# Designing a minibinder against a Rieske domain

The target is a Rieske domain-containing protein, from a family known for carrying iron-sulfur clusters. The binding site is made mostly of loops, with some residues from neighbouring strands, and the binder is a helical protein of 93 residues.

Target sequence: MAKFVRVAEKSDLTDGSSKVVNIDGRSIALFRVKDEYFALANVCLHRGGPLGEGSLSGSTVTCPWHGWKFDVQTGSFTVIPTLKVATYKVKEQNGSVMVEIP

Starting binder: SEEFEASGGLSRDELIDIMLDTLEGGEDALEEMIEESDDEELIRRMKRLLRKMRRAKRKVEAERRNGRQFKKVYKEFEKIIAEYLEILEEFQQ

A model of the two together, with the target as the first chain:
């Protein structure tokens, strides 16, 4: 049963930042783009690199291992957009960042 | 034909290079995860997927010459990578 879980405070991320959070044994990459938050599985489809440690430019994260780029809104690999890492729903609640875990 | 522009105007050869690199990375990761896991069901799934990746690599490489089967091979590749990503998430839990 899906539920929203608190993973961070809004102040834990600044605009253009990324962060790794661990929830129920899942490693999740959390991103802030302006006042919006997005979440991907923390695993680059290339060789498993940690997307949440990547650099973010606009809505595009660059994996720190080999520079593959992903759209944080859709999880799509920019070179082959039909290849997607999993996304998670995110909402803000009372100053906290909440991620929906299936 | 010259219209294999799946993403941003890549040539077929460039796309094949990326597909092979992706499959090789998946093979290496699966081999490590198999050695580290004691979950028999997950190991069986990983070994099955590893065989699919090895077969897919041969099919992808063969498409460099004339690409007659490329669309079919590309669709198979997408399914294999989707399965790999599911296993990656499960293993990291």
């Amino acid at each position: 049963m899906a539920k929203f879980v608190r993973v961070a405070e809004k102040s834990d991320l600044t605009d253009g930042s990324s962060k790794v959070v661990n929830i129920d044994g899942r490693s999740i990459a959390l991103f802030r783009v302006k006042d919006e938050y997005f979440a991907l599985a923390n695993v680059c489809l290339h060789r498993g690199g940690p997307l949440g440690e990547g650099s973010l430019s606009g809505s595009t994260v660059t994996c720190p291992w080999h520079g593959w780029k992903f759209d944080v809104q859709t999880g799509s690999f920019t070179v082959i957009p039909t290849l997607k890492v999993a996304t998670y729903k995110v909402k803000e609640q009372n100053g906290s960042v909440m991620v929906e875990i299936p | 034909s010259e219209e294999f522009e799946a993403s941003g105007g890549l040539s077929r050869d460039e796309l094949i290079d990326i597909m092979l690199d992706t499959l090789e990375g998946g093979e290496d990761a699966l081999e490590e995860m198999i050695e580290e896991s004691d979950d028999e069901e997950l190991i069986r799934r990983m070994k099955r997927l590893l065989r699919k990746m090895r077969r897919a690599k041969r099919k992808v490489e063969a498409e460099r010459r004339n690409g007659r089967q490329f669309k079919k091979v590309y669709k198979e590749f997408e399914k294999i990578i989707a399965e790999y990503l599911e296993i990656l998430e499960e293993f990291q839990q």

Every structure and effect on binding described here comes from computational prediction, not measurement. All mutations are in the binder, and each step is built on and compared with the best design so far.

## Step 1

Q: What happens on mutating glycine 25 to alanine and phenylalanine 77 to glutamine?

A: The pair is predicted to be strongly deleterious, and no reliable binding pose emerges. Beforehand, Gly25 in helix 2 grazes target His46 and Arg47, while Phe77 in helix 4 packs against target Ile80 and Leu83. Crowding at the glycine or a polar group in a nonpolar patch could each be responsible.

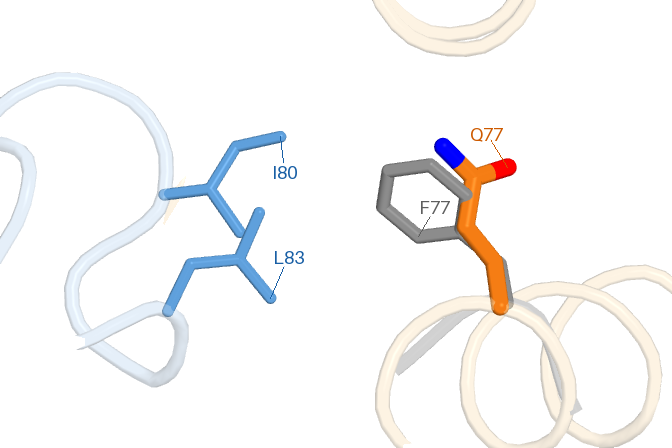
Phenylalanine 77 to glutamine, laid onto the earlier design's pose, with the old side chain gray, the new one orange and target Ile80 and Leu83 blue. These views use one predicted model apiece and draw its polar contacts as dashes; only those that persist from model to model count as bonds in the text.

## Step 2

Q: How does glycine 26 to asparagine fare?

A: Predicted affinity is lower. Gly26 only brushes target His46, whereas Asn26 hydrogen-bonds to the backbone of target Leu45 and His46. However, binder Asp21 loses its packing on target His46 and its salt bridge to Arg47, so the new bonds may come at the cost of disturbing neighbours.

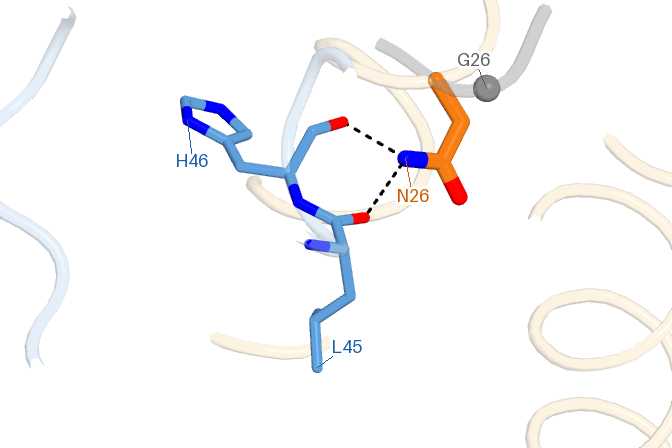
Glycine 26 to asparagine, with target Leu45 and His46.

## Step 3

Q: What about glutamate 78 to methionine?

A: This variant underperforms in silico by a wide margin. Glu78, in helix 4, hydrogen-bonds to target Thr82 and rests on Leu83. Methionine touches both but loses the hydrogen bond, suggesting that packing cannot replace this polar link.

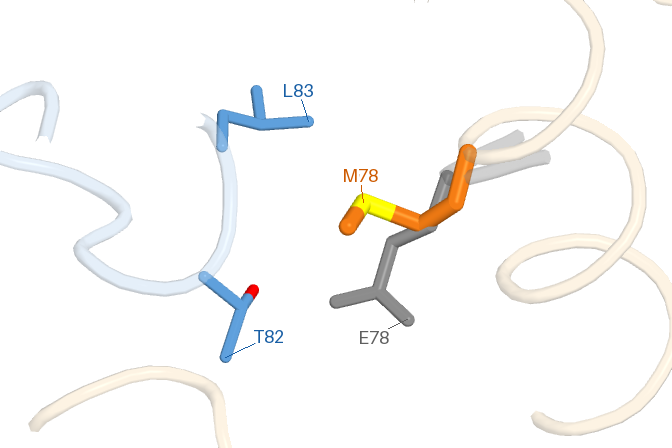
Glutamate 78 to methionine, with target Thr82 and Leu83.

## Step 4

Q: What comes of alanine 6 to asparagine with threonine 22 to isoleucine?

A: Together they are predicted to strengthen binding, and both are carried forward. Position 6, in helix 1, goes from grazing target Pro81 to having no lasting contact. Thr22 in helix 2 hardly reaches the target, but Ile22 packs against target Leu45 and Trp68. A larger nonpolar side chain on this hydrophobic patch is the likelier cause, though it is not tested alone.

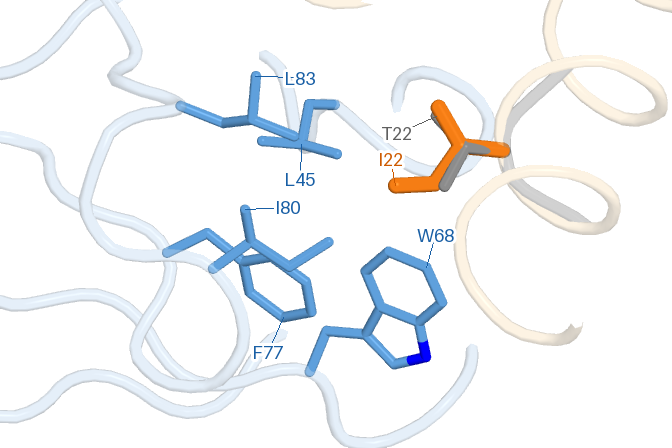
Threonine 22 to isoleucine, with target Leu45, Trp68, Phe77, Ile80 and Leu83.

## Step 5

Q: How do glutamate 24 to glutamine and tyrosine 84 to arginine compare?

A: They are predicted to weaken binding. Position 24 skims target Arg47 either way. Tyr84 lies lightly along the target loop from Leu45 to Gly48, and Arg84 hydrogen-bonds to its backbone at Leu45 and His46. Meanwhile, binder Glu89 loses its hydrogen bond to target Tyr88 and binder Gln93 leaves target Arg26. Removing a negative charge and adding a positive one near target Arg47 may also be unfavourable.

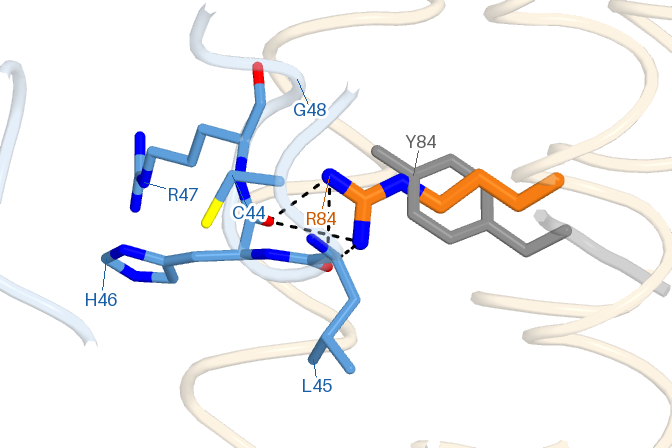
Tyrosine 84 to arginine, with the target loop from Cys44 to Gly48.

## Step 6

Q: What is the effect of leucine 85 to phenylalanine?

A: Predicted affinity is much lower. Both side chains reach from helix 4 to target Leu45 and Val85, but with the ring present, binder Ile22 loses target Leu45 and binder Glu89 loses target Ala41. The extra bulk probably pushes neighbouring contacts apart.

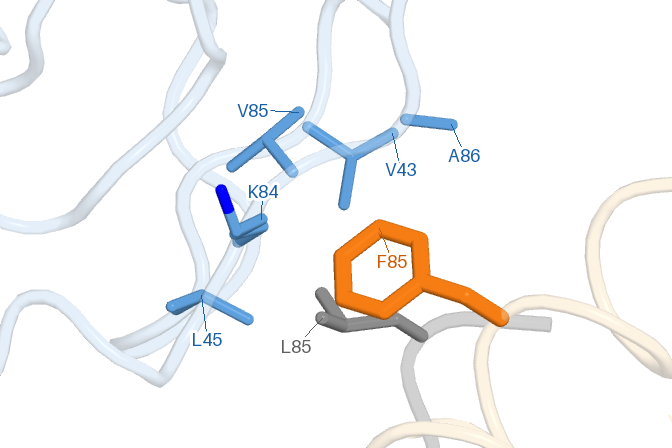
Leucine 85 to phenylalanine, with target Val43, Leu45 and Val85.

## Step 7

Q: What follows from leucine 85 to isoleucine and leucine 88 to isoleucine?

A: The double mutant underperforms in silico. Position 85 gives up target Leu45 and Val85 and merely grazes Lys84, while position 88 loses target Val43. Isoleucine is as hydrophobic as leucine but branches nearer the backbone, so shape seems to matter on this stretch.

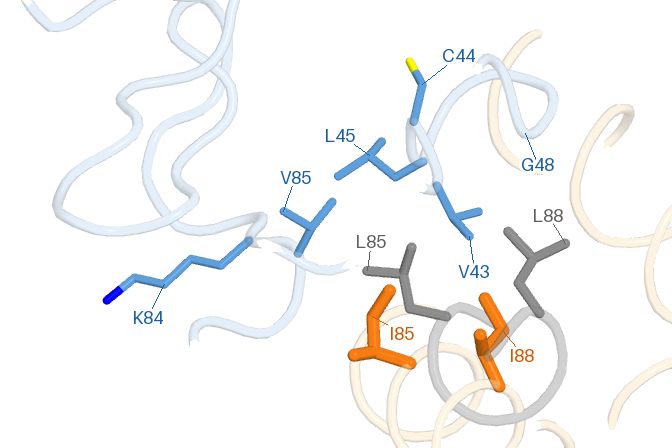
Leucine 85 to isoleucine and leucine 88 to isoleucine, with target Val43, Leu45, Lys84 and Val85.

## Step 8

Q: How does the binder respond to aspartate 28 to asparagine and glutamate 78 to serine?

A: The combination is predicted to be deleterious. Neutral Asn28 loses the salt bridge that aspartate makes from helix 2 to target Arg47. Ser78, apparently too short, drops the hydrogen bond to target Thr82 and scarcely meets Leu83. Either loss could matter, and a new salt bridge from binder Glu89 to target Arg26 does not compensate.

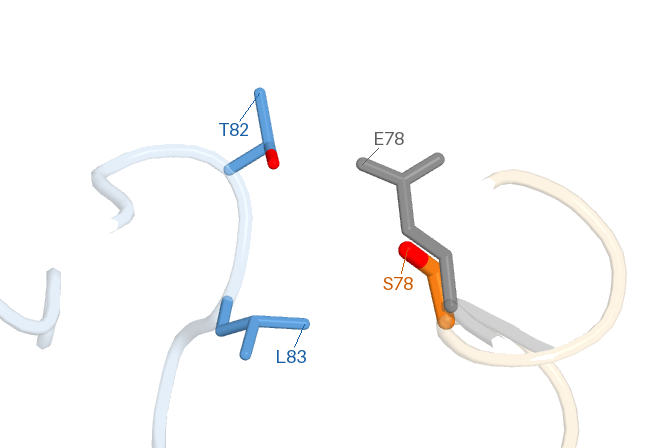
Glutamate 78 to serine, with target Thr82 and Leu83.

## Step 9

Q: What do leucine 10 to phenylalanine and isoleucine 22 to valine do?

A: They lower predicted affinity. Phe10, in a loop, packs on target Val79, which leucine only grazes, and Val22 still meets target Leu45 and Trp68. Elsewhere the contacts shift, with binder Leu15 leaving target Ile80 and binder Tyr74 losing a hydrogen bond to target Thr82. Valine may fill its patch less well, but the two effects cannot be separated.

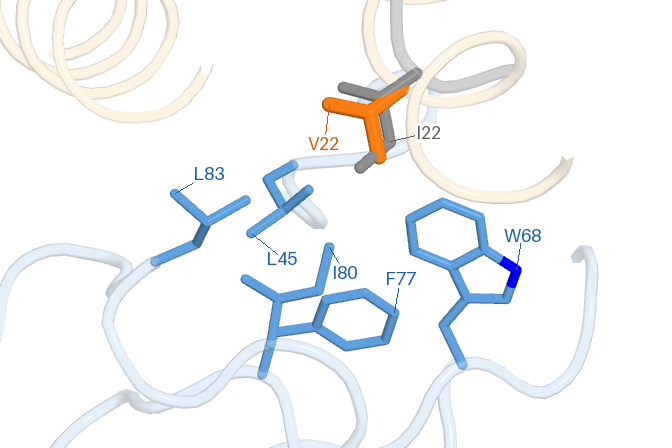
Isoleucine 22 to valine, with target Leu45, Trp68 and nearby residues.

## Step 10

Q: What results from glutamate 78 to arginine, glutamate 89 to glycine and glutamine 92 to aspartate?

A: Binding is predicted to weaken. All three lie in helix 4. Arg78 makes only glancing contact with target Thr82 and Leu83, Gly89 gives up target Ala41 and the hydrogen bond to Tyr88, and Asp92 no longer packs on target Val43. Glycine also tends to destabilize helices, so several causes are plausible.

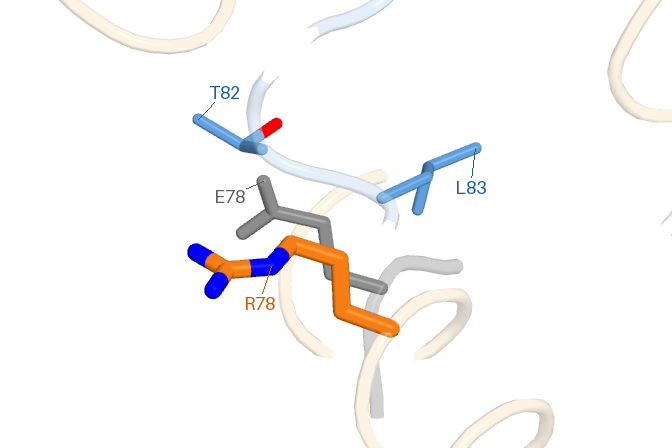
Glutamate 78 to arginine, with target Thr82 and Leu83.

## Step 11

Q: How does isoleucine 81 to valine perform?

A: It outperforms the best design so far in silico and is kept. Both residues pack against target Leu83, but binder Tyr84 now hydrogen-bonds to the backbone of target His46. Removing one carbon may let helix 4 settle more closely against the target.

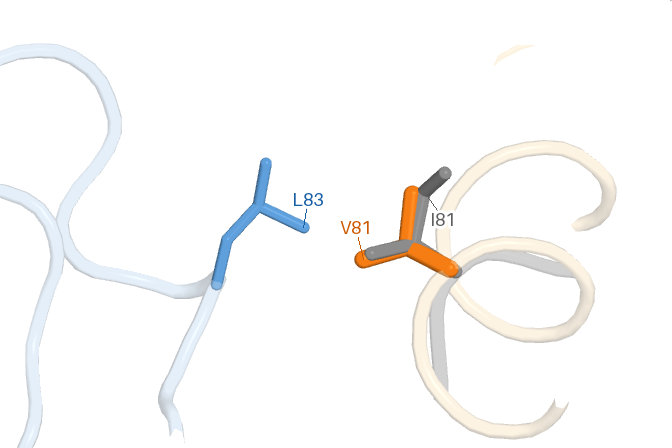
Isoleucine 81 to valine, with target Leu83.

## Step 12

Q: What about phenylalanine 77 to methionine, glutamate 89 to isoleucine and glutamine 93 to isoleucine?

A: The set is predicted to be neutral and is not kept. Met77 preserves the packing on target Leu83. Ile89 retains target Ala41 but cannot hydrogen-bond to Tyr88, and the terminal Ile93 retains target Gly25 but not Arg26. Unless the effects cancel, neither the ring at 77 nor that hydrogen bond seems essential.

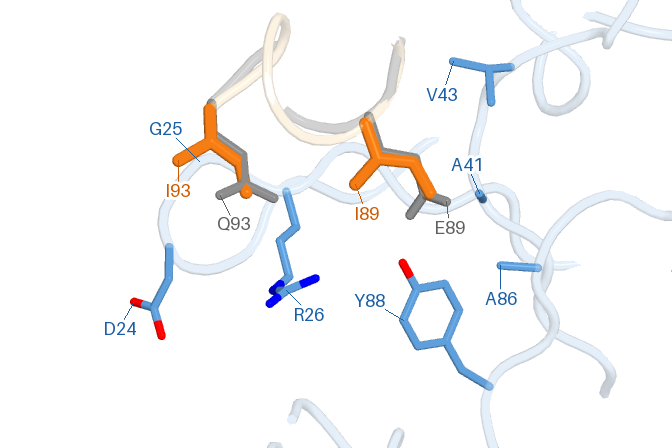
Glutamate 89 to isoleucine and glutamine 93 to isoleucine, with target Gly25, Arg26, Ala41 and Tyr88.

## Step 13

Q: What happens with serine 7 to tryptophan and isoleucine 22 to phenylalanine?

A: The variant severely underperforms in silico and yields no trustworthy pose. Beforehand, Ser7 in a loop just touches target Val79, and Ile22 sits against target Leu45 and Trp68. Either large aromatic replacement might overcrowd the interface.

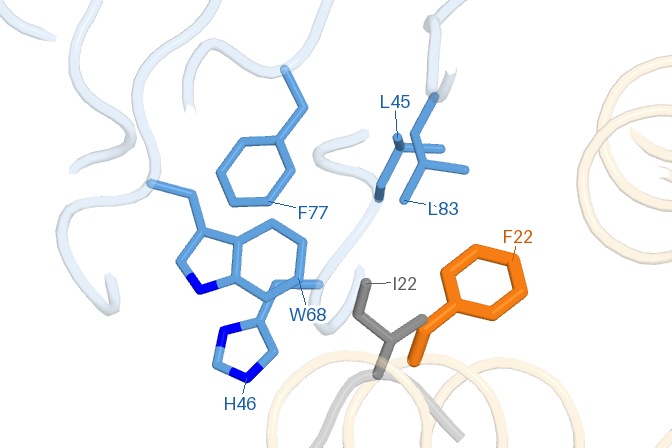
Isoleucine 22 to phenylalanine, with target Leu45, His46, Trp68, Phe77 and Leu83.

## Step 14

Q: How do aspartate 21 to leucine, glutamate 24 to serine and tyrosine 84 to asparagine fare?

A: Predicted affinity is about unchanged, so they are not adopted. Position 21, in helix 2, trades a hydrogen bond and packing with target His46 for packing on Trp68. Ser24 makes no lasting contact, and Asn84 loses tyrosine's bond to the target His46 backbone. The nonpolar gain may offset the polar losses.

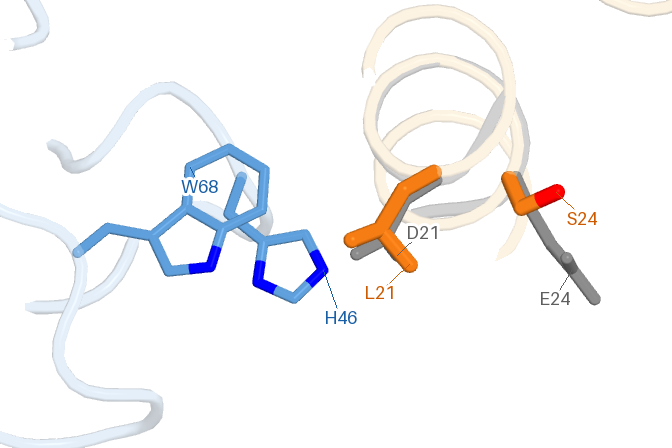
Aspartate 21 to leucine and glutamate 24 to serine, with target His46 and Trp68.

## Step 15

Q: What comes of aspartate 21 to methionine, glycine 67 to alanine and tyrosine 74 to phenylalanine?

A: The trio is predicted to be beneficial, and all three are carried forward. Met21 leaves target His46 for Trp68, as leucine does, but this time binder Tyr84 is retained. Loop position 67 has no lasting target contact either way. Phe74, in helix 4, keeps target Ile80 while losing the hydrogen bond to Thr82. Methionine's flexible chain may suit the tryptophan ring, though no single mutation can be credited.

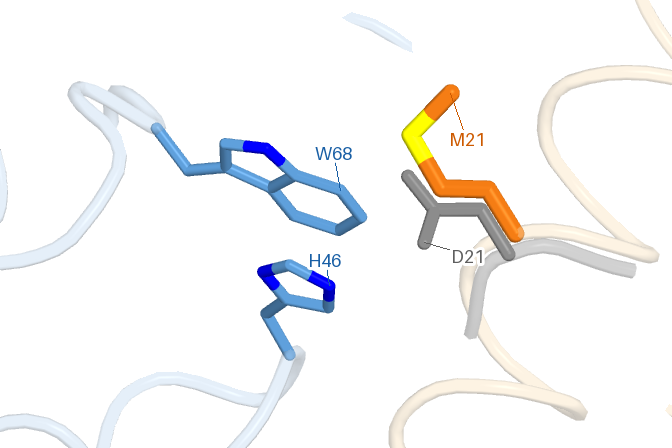
Aspartate 21 to methionine, with target His46 and Trp68.

## Step 16

Q: What does glutamine 93 to methionine do?

A: It is predicted to be neutral, and glutamine stays. The contact moves from target Gly25 to Arg26. As the last residue of the chain, this position is probably mobile and contributes little.

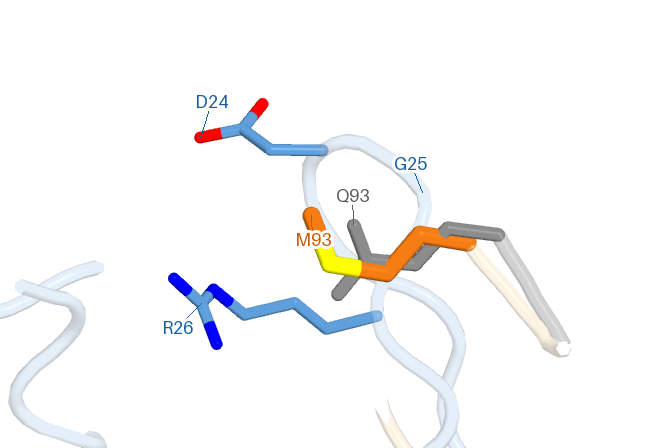
Glutamine 93 to methionine, with target Asp24, Gly25 and Arg26.

## Step 17

Q: What is the effect of leucine 15 to tyrosine, glycine 25 to threonine and phenylalanine 77 to valine?

A: They are predicted to weaken binding greatly. Tyr15, in helix 2, keeps leucine's contact with target Ile80. Thr25 presses on target His46 and Arg47 where glycine only grazes them, and binder Asp28 stops packing on that arginine. The shorter Val77 loses target Leu83. As in step 1, positions 25 and 77 change together, so crowding and lost packing both remain possible causes.

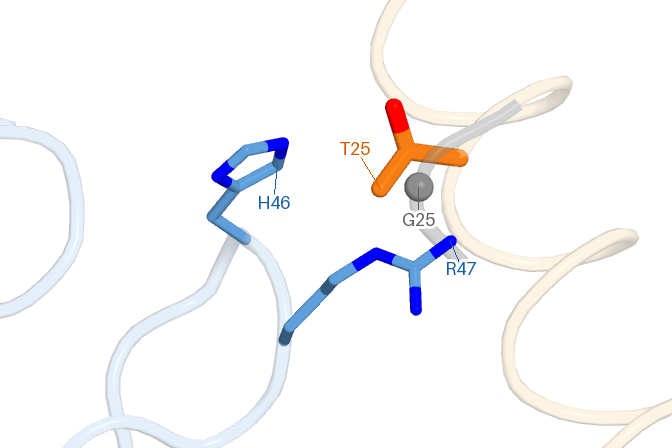
Glycine 25 to threonine, with target His46 and Arg47.

## The final design

The best design overall comes from step 15. It carries Asn6, Met21, Ile22, Ala67, Phe74 and Val81, has a confidently modelled interface, and far outperforms the starting binder in silico.

Final binder: SEEFENSGGLSRDELIDIMLMILEGGEDALEEMIEESDDEELIRRMKRLLRKMRRAKRKVEAERRNARQFKKVFKEFEKIVAEYLEILEEFQQ

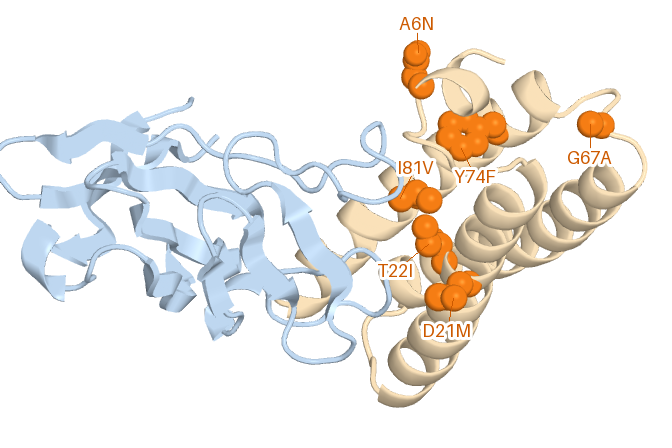
The final complex, with the target pale blue, the binder pale orange and side chains that differ from the start as orange spheres.

## What this target wants

The predictions favor a hydrophobic core of well-fitted side chains. On helix 2, binder Leu15 and Ile18 cover target Ile80, with Ile18 also on Val79. Binder Met21 and Ile22 meet target Trp68, and Ile22 reaches Leu45. On helix 4, they favor a ring at 74 against target Ile80, phenylalanine or methionine at 77 and valine at 81 against target Leu83, and leucines at 85 and 88 against target Leu45, Val85 and Val43.

Among polar contacts, glutamate at 78 has the clearest support: every variant replacing it loses the hydrogen bond to target Thr82 and has lower predicted affinity. Binder Asp28, paired with target Arg47, and Tyr84, bonded to the target His46 backbone, are retained on less direct evidence. Position 93 appears tolerant.

The predictions disfavor phenylalanine at 85 and asparagine at 26, whose added bulk or bonds come with losses nearby. Judging from combined mutations only, it also seems best to avoid a ring at 22, a side chain in place of Gly25, a polar or short residue at 77, and isoleucine at 85 and 88.